# Designing a minibinder for a putative restriction endonuclease domain

The target is a bacterial protein annotated as a putative restriction endonuclease domain-containing protein.

Target sequence: MATTAQTVRRKRRYTEEDLKRLPRDGYKYELVNGRIRQVPTGGRHGELGAGLTARLWNHVRRWAKVYDSSTGFRMNSGNIRSPDVSVLRKERLEGGKSPEDFINGAPDLAVEIVSPSERPAEIYAKLGEYFESGAQEVWLIFPERKQVHRYTPSLQVQVLNENEVLTTPLLPDFELPLRELFEEA

Starting binder sequence: DDDDDDSDEELFEEYEEKLKKLGIDPEDEDFQEVKKYLRKIKNPKRKKALFELFLFLAEQAKEEEERERRQ

Backbone model:
Amino acid sequence: MATTAQTVRRKRRYTEEDLKRLPRDGYKYELVNGRIRQVPTGGRHGELGAGLTARLWNHVRRWAKVYDSSTGFRMNSGNIRSPDVSVLRKERLEGGKSPEDFINGAPDLAVEIVSPSERPAEIYAKLGEYFESGAQEVWLIFPERKQVHRYTPSLQVQVLNENEVLTTPLLPDFELPLRELFEEA
Amino acid sequence: DDDDDDSDEELFEEYEEKLKKLGIDPEDEDFQEVKKYLRKIKNPKRKKALFELFLFLAEQAKEEEERERRQ
Repeated sequence: MATTAQTVRRKRRYTEEDLKRLPRDGYKYELVNGRIRQVPTGGRHGELGAGLTARLWNHVRRWAKVYDSSTGFRMNSGNIRSPDVSVLRKERLEGGKSPEDFINGAPDLAVEIVSPSERPAEIYAKLGEYFESGAQEVWLIFPERKQVHRYTPSLQVQVLNENEVLTTPLLPDFELPLRELFEEA
Repeated sequence: DDDDDDSDEELFEEYEEKLKKLGIDPEDEDFQEVKKYLRKIKNPKRKKALFELFLFLAEQAKEEEERERRQ
């Protein structure tokens, strides 16, 4: 019967409950278009993320939450994305507190530390999806080129090199000297 | 519109020449997928920004390949 063969050939459409039940194997996962994908966890990637998380948290903690890559955000599409670093204004949270569950909508700022192996279409999909789900800025960080590309919802971009200081209206009085971000021990 | 189609093709041809200089086949799967995405975007400045991002990613890939070869 063609029905049985179709059922056997289709990959299972996974849900956020499936994502939550994944075994703890040292990898982080996202739910994208009904499929579960691995997220990179290399040491250099983690160091950059931690450094940026700390700088953002110290600046915004009175009015926003800062999350690391273990936090899932529900996109308008139904996808679950986990930006490497994110900033979310407290008024977008019930009671100004982080929920136990995934967070609805994109964060106000989503930061992606881009691997050289990531396909361009995947990067485009993330940009579009974050903005369609309410993000105000997306930052793409390119460690090998020591650049940050800052995007707004209209896809206007500011390209910043390691000798520059990142500022944005989204984060009043915040200054990120990129040389300090990209500095290695 | 015929004018819109002509403008898109002129832009794609410009970037195809830039990609050829980087050694990338115009039939490259990633580039074809990017072209499909960009055809949905009406604003020429946004198209150009995303094309520049694609060129940037292509340059980064070549630099990474060269670095690996030196090791």

All structures and binding effects described here come from computation, and none has been measured.

## Helix 3 and the surface around target Y124

Design 1 applies L50H+F56H to the starting binder, and predicted binding moves upward. Both positions lie in the binder's helix 3. L50 packs against target Y124 and L155 and hydrogen-bonds to Y124 through its backbone. H50 keeps the packing and can make the bond with its side chain. F56 rests on target F142, R145, Q147 and H149, whereas H56 hydrogen-bonds to H149.

Histidine combines a flat ring with polar nitrogens, which plausibly suits these partly polar partners. The pose also shifts, so neither substitution can be credited alone. This design becomes the parent, the best so far and the base for further changes.

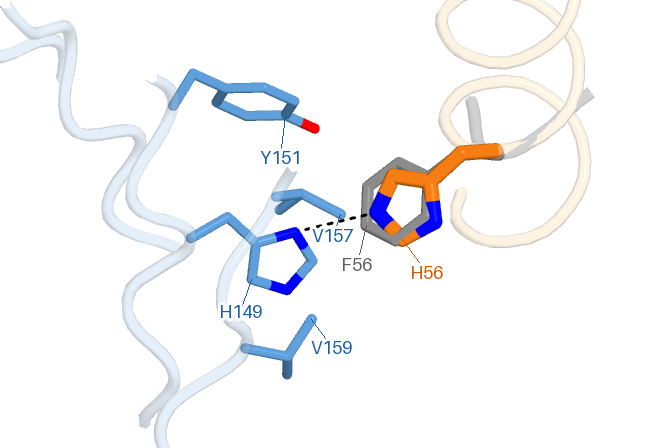
F56H near target H149, Y151, V157 and V159, with the old binder laid onto the new pose, the old side chain gray, the new one orange and target residues blue. Throughout, dashed lines are the polar contacts of just the one model drawn; the discussion ignores those that don't recur across predictions.

With L53K+E64R, design 2 is expected to bind far more weakly than the parent. In helix 3, L53 nestles among target Y124, L127, Y151 and L155, while E64 only grazes target E144 and R145. The variant has no reliable docked structure, so its contacts are unknown. Placing a charged lysine in that hydrophobic patch is a likely cost, and both substitutions are discarded.

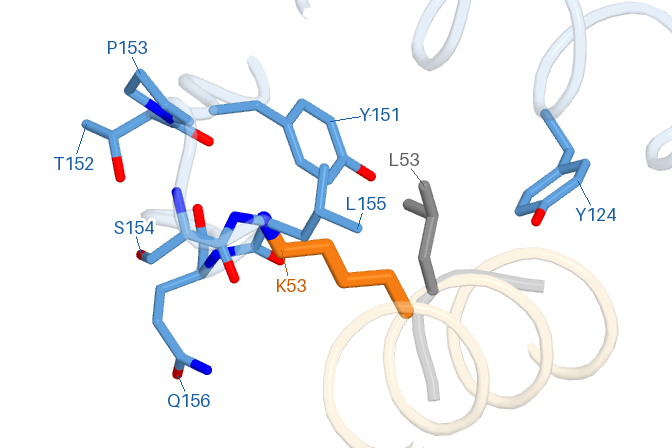
L53K near target Y124, Y151 and L155, with the variant laid onto the parent's pose.

In design 3, L57F+E64T makes the modelled binder much less sticky toward the target. L57, one helical turn beyond L53, contacts target P120, I123 and Y124. F57 retains these and also reaches L140 and Y151, while T64 merely brushes target R145. Binder Q60 loses a hydrogen bond to R145. The larger ring may fit poorly despite touching more residues, and the parent stays.

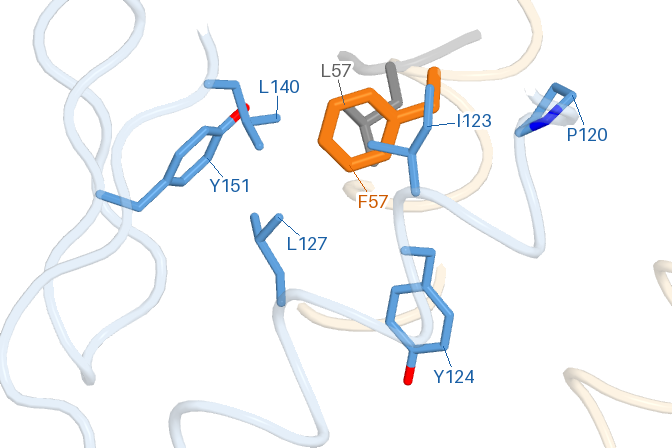
L57F among target P120, I123, Y124, L127, L140 and Y151.

Design 4 carries F54L+R67N, and predicted binding deteriorates sharply. F54 in helix 3 covers target P120, A121 and Y124, and the smaller leucine gives up A121. Further along the helix, R67 lies against target E144, but N67 finds no lasting partner. Binder D28 gains a salt bridge to target R119, yet reduced coverage at 54 or 67 may outweigh it. The pair is dropped.

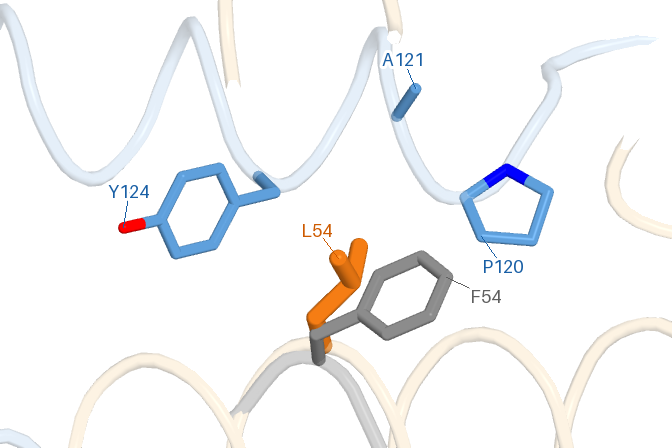
F54L beside target P120, A121 and Y124.

Design 5, E59G+R67E, is likely a setback for binding, though a smaller one. Position 59 in helix 3 has no stable target contact before or after, and E67 loses the arginine's contact with target E144. Glycine tends to destabilize helices, and a glutamate is a poor partner for another glutamate. Either effect could contribute, and neither substitution is kept.

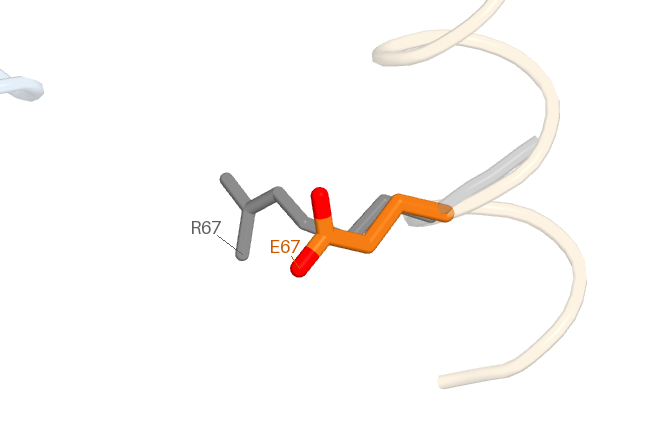
R67E, with the old binder laid onto the new pose and no target residue close enough to be drawn.

For V34F+L53F in design 6, the prediction is a large decrease in binding. V34, in the binder's helix 2, sits against target A121 and Y124, so it shares Y124 with L53. No dependable pose emerges for the variant. Both replacements remain hydrophobic but add bulk, which suggests crowding at one or both sites. The parent is unchanged.

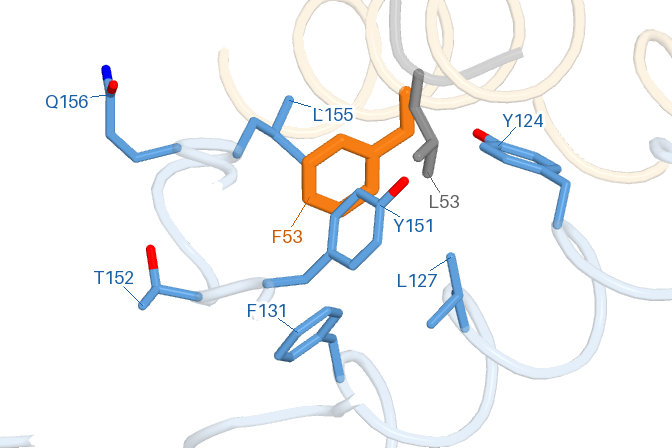
L53F near target Y124, L127, F131, Y151 and L155.

Design 7 combines L53K+F54I, and computed binding falls steeply. The original neighbors together cover the target from P120 and A121 across to Y151 and L155. The variant cannot be placed with confidence and is set aside. Lysine at 53 has now accompanied a large predicted loss with two different partners, which casts suspicion on it without clearing the branched isoleucine at 54.

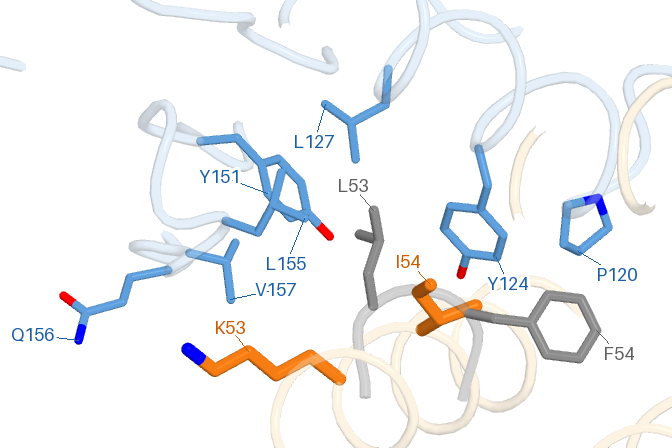
L53K+F54I near target P120, Y124, L127, Y151 and L155.

## Helix 3 and the binder's loops, from target R145 to P120

With D28S+Q60H, design 8 is expected to bind more strongly than the parent. Position 28 lies in a binder loop and holds no consistent target contact as either residue. Q60 in helix 3 packs against target R145 and H149 and hydrogen-bonds to R145. H60 gives up a backbone-mediated bond but keeps a hydrogen bond to R145, and its packing extends to target F142.

A polar ring seems well matched to this mix of aromatic and charged neighbors. However, binder D30 also gains a hydrogen bond to the backbone of target A121, so the nearby loop change may matter too. Both substitutions enter the parent.

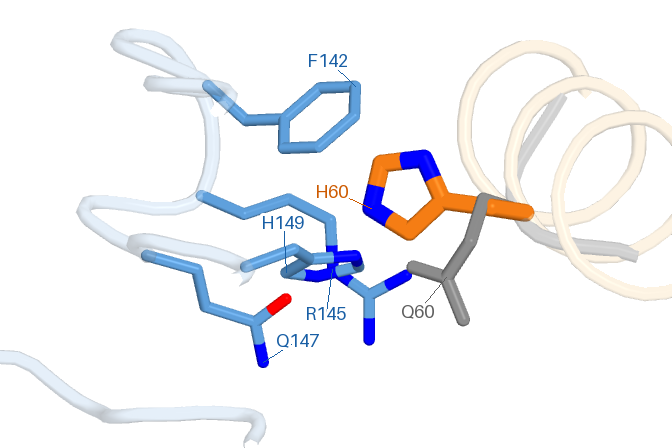
Q60H beside target F142, R145, Q147 and H149.

In design 9, I41P+A61G leaves the binder far less sticky in the prediction. Loop residue I41 lightly touches target Y124, and proline loses that contact. A61 in helix 3 rests on target P120, which glycine scarcely reaches. Binder E33 loses its salt bridge to target R119 and D30 its bond to A121, although binder K40 and R46 gain polar contacts. Proline restricts the backbone and glycine loosens it, so altered binder geometry is a reasonable explanation. Neither is retained.

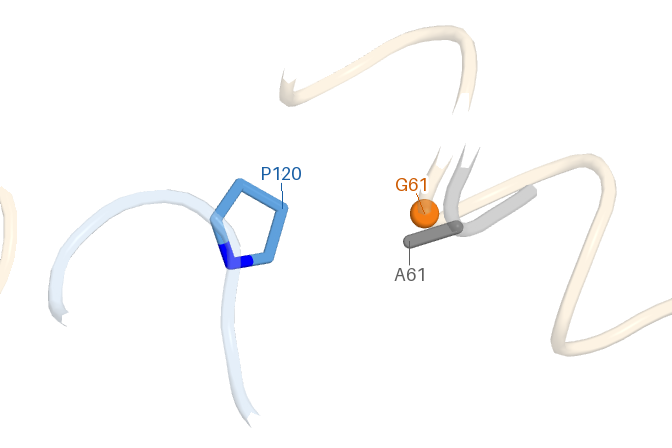
A61G next to target P120.

Design 10 introduces R46A+L57P, and modelled binding worsens greatly. In this parent, R46 near the start of helix 3 forms a salt bridge with target E132, which alanine cannot make. L57 supplies packing against target P120, I123 and Y124. Proline lacks the amide hydrogen needed within a helix and probably distorts this central segment. The variant yields no trustworthy pose and is discarded.

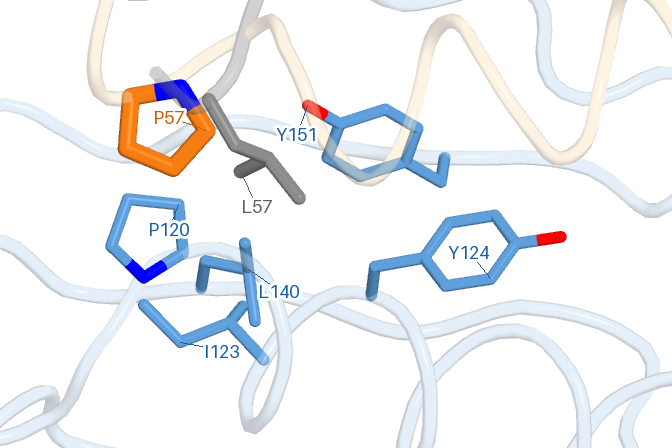
L57P near target P120, I123, Y124, L140 and Y151, with the variant laid onto the parent's pose.

Design 11, R46Y+L53N, is likely a major setback for binding. Tyrosine removes the charge that pairs with target E132, and asparagine puts a short polar group where leucine meets target Y124, L127, Y151 and L155. Again the docking is uncertain, and the parent stands. Charged, aromatic and polar replacements at 53 all fare badly, suggesting that both size and hydrophobicity matter, although each comes with a second substitution.

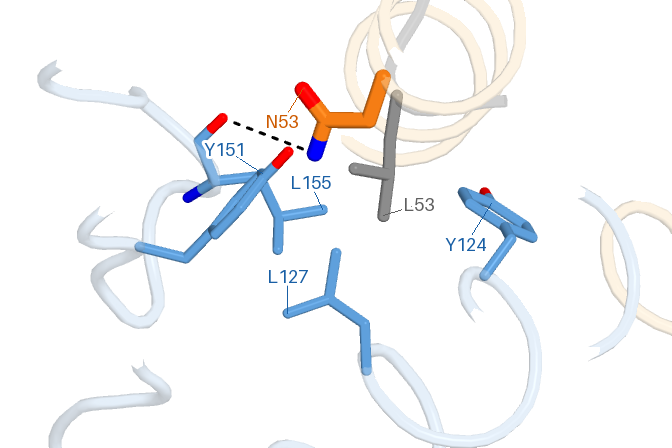
L53N near target Y124, L127, Y151 and L155.

For L22K+A61K in design 12, the prediction is an increase in binding. Position 22 in helix 1 makes no persistent target contact in either form. K61 preserves alanine's packing on target P120 and adds a hydrogen bond to the backbone of target P116. Lysine can lay its hydrocarbon stem against a proline while its amino group reaches a carbonyl, which offers a plausible explanation.

Elsewhere, binder E33 gains packing on target A121, while D30 loses its bond to that residue's backbone. An indirect contribution from L22K cannot be excluded, and both lysines are carried into the new parent.

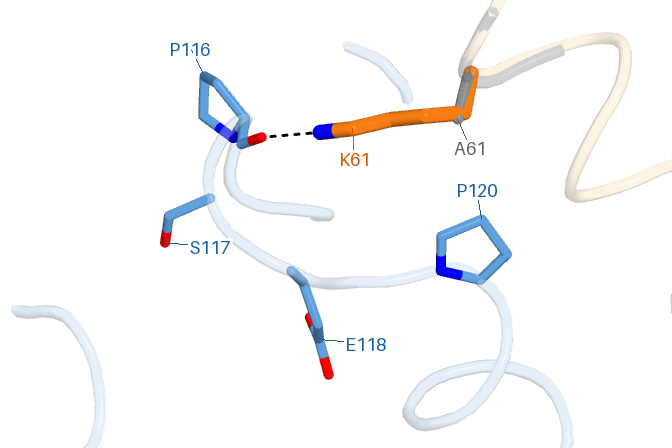
A61K beside target P116, S117, E118 and P120.

## Contacts with target H149, R145 and their neighbors

Design 13 carries H50M+H56S, and predicted binding drops sharply. M50 still packs on target Y124, but bonds to it through the backbone and no longer contacts L155. H56 in the parent hydrogen-bonds to target H149 and Y151, whereas the short serine only skims F142 and R145. Binder L53, H60 and K61 also lose contacts. This supports the value of the histidine pair without separating their contributions, and both histidines stay.

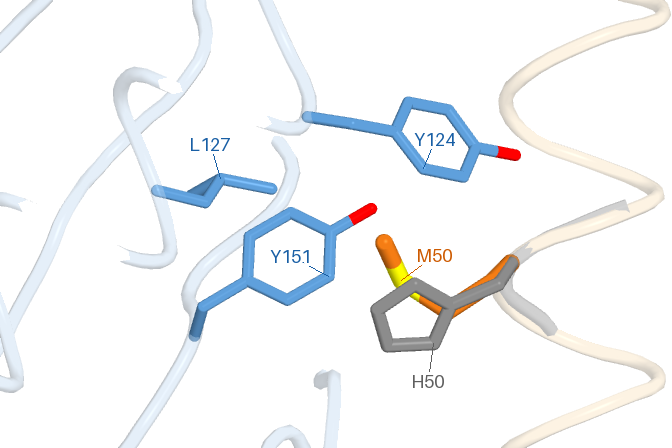
H50M near target Y124, L127 and Y151, with the old binder laid onto the new pose.

With H60F+R67E, design 14 is expected to bind about as well as the parent. F60 preserves the packing on target F142, R145 and H149 but cannot hydrogen-bond to R145. Binder R67 now lies near that same positive residue, and glutamate turns the like-charge pairing into a salt bridge. The gain and loss may cancel, so the parent is retained. R67E finds no such partner in design 5, a reminder that a substitution's contacts depend on its background.

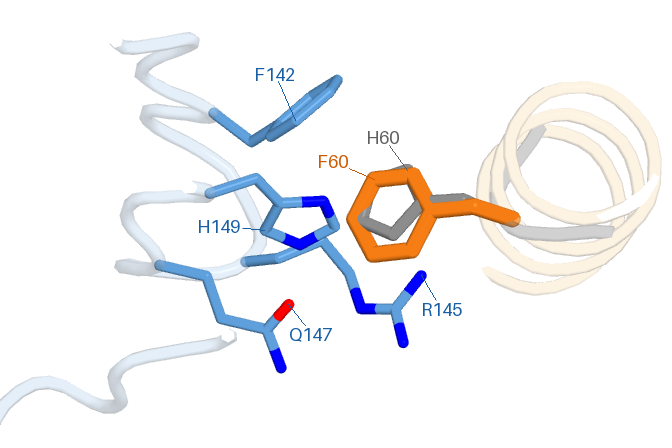
H60F beside target F142, R145, Q147 and H149.

In design 15, A49I+H60D makes the modelled binder neither more nor less sticky, to a close approximation. I49 in helix 3 packs against target L155, which alanine hardly touches. D60 exchanges histidine's packing and hydrogen bond for a salt bridge with target R145. Meanwhile, binder H56 loses its bond to target H149, and binder E63 and E64 lose contacts with R145. The new interactions appear only to replace old ones, and the pair is not adopted.

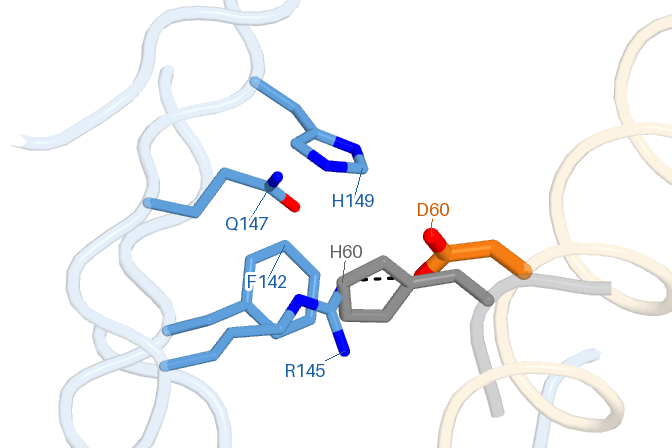
H60D beside target F142, R145, Q147 and H149.

Design 16 introduces D30T+H60Y, and computed binding deteriorates greatly. D30 in helix 2 forms a salt bridge with target R119. Threonine reduces this to a hydrogen bond while packing on target P120 and A121. Y60 contacts the same target residues as H60 without its hydrogen bond, and binder L57 loses contact with P120. Because the similar F60 is tolerated in design 14, the lost charge at 30 is a suspect. Still, that design also gains a salt bridge, and tyrosine's hydroxyl could carry its own cost. The parent stays.

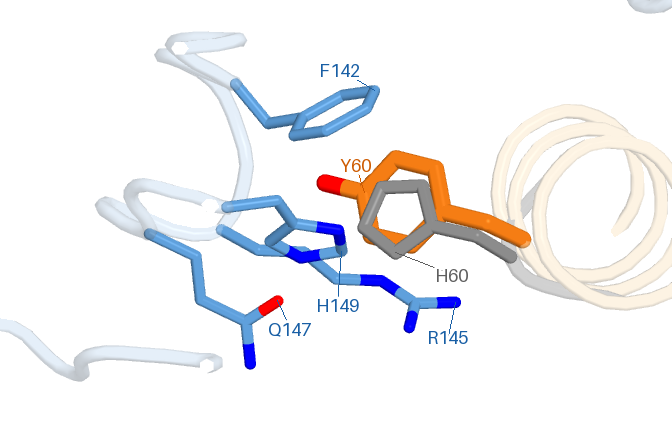
H60Y beside target F142, R145, Q147 and H149.

Design 17, H56Y+A58F, is likely a severe setback for binding. Tyrosine replaces the compact ring that bonds to target H149 and Y151, and phenylalanine replaces a small helix 3 residue lying directly against target P120. No credible pose is obtained. Excess bulk at either site could be responsible, and neither substitution is kept.

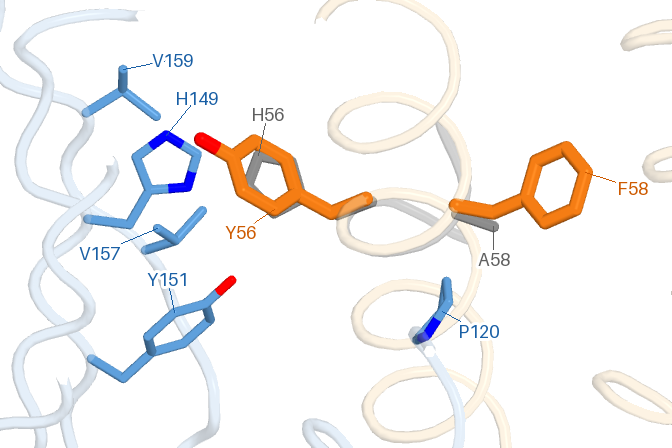
H56Y+A58F near target P120, H149, Y151, V157 and V159, with the variant laid onto the parent's pose.

## What this target wants from a binder

The best overall is design 12, which carries L22K+D28S+L50H+F56H+Q60H+A61K. It has a confidently modelled interface and is predicted to bind far better than the starting binder.

Final binder sequence: DDDDDDSDEELFEEYEEKLKKKGIDPESEDFQEVKKYLRKIKNPKRKKAHFELFLHLAEHKKEEEERERRQ

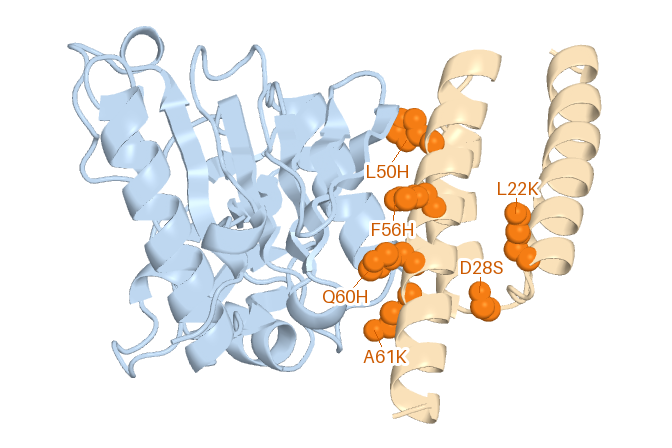
The final complex, with the target pale blue, the binder pale orange and side chains that differ from the start shown as orange spheres.

Because every design changes two residues, preferences at single positions remain inferences. The predictions favor a closely fitted hydrophobic center, with binder L53, F54 and L57 covering the target around P120, I123, Y124, L127 and Y151. Binder V34 and Y37 add packing on target Y124, and a small A58 lies against target P120.

Around that center, they favor side chains that both pack and hydrogen-bond: binder H50 at target Y124, H56 at target H149 and Y151, and K61 at the target's P116 backbone. Acidic binder residues D30 and E33 pair with target R119, and E63 with target R145. Position 60 is more flexible, since histidine works well in the models and phenylalanine or aspartate holds level alongside a second substitution.

The predictions disfavor charged or polar residues at binder position 53, extra bulk at 34, 53, 57 or 58, and smaller side chains at 54. They also argue against replacing the histidine pair, removing the charge at 30, or putting glycine or proline into helix 3.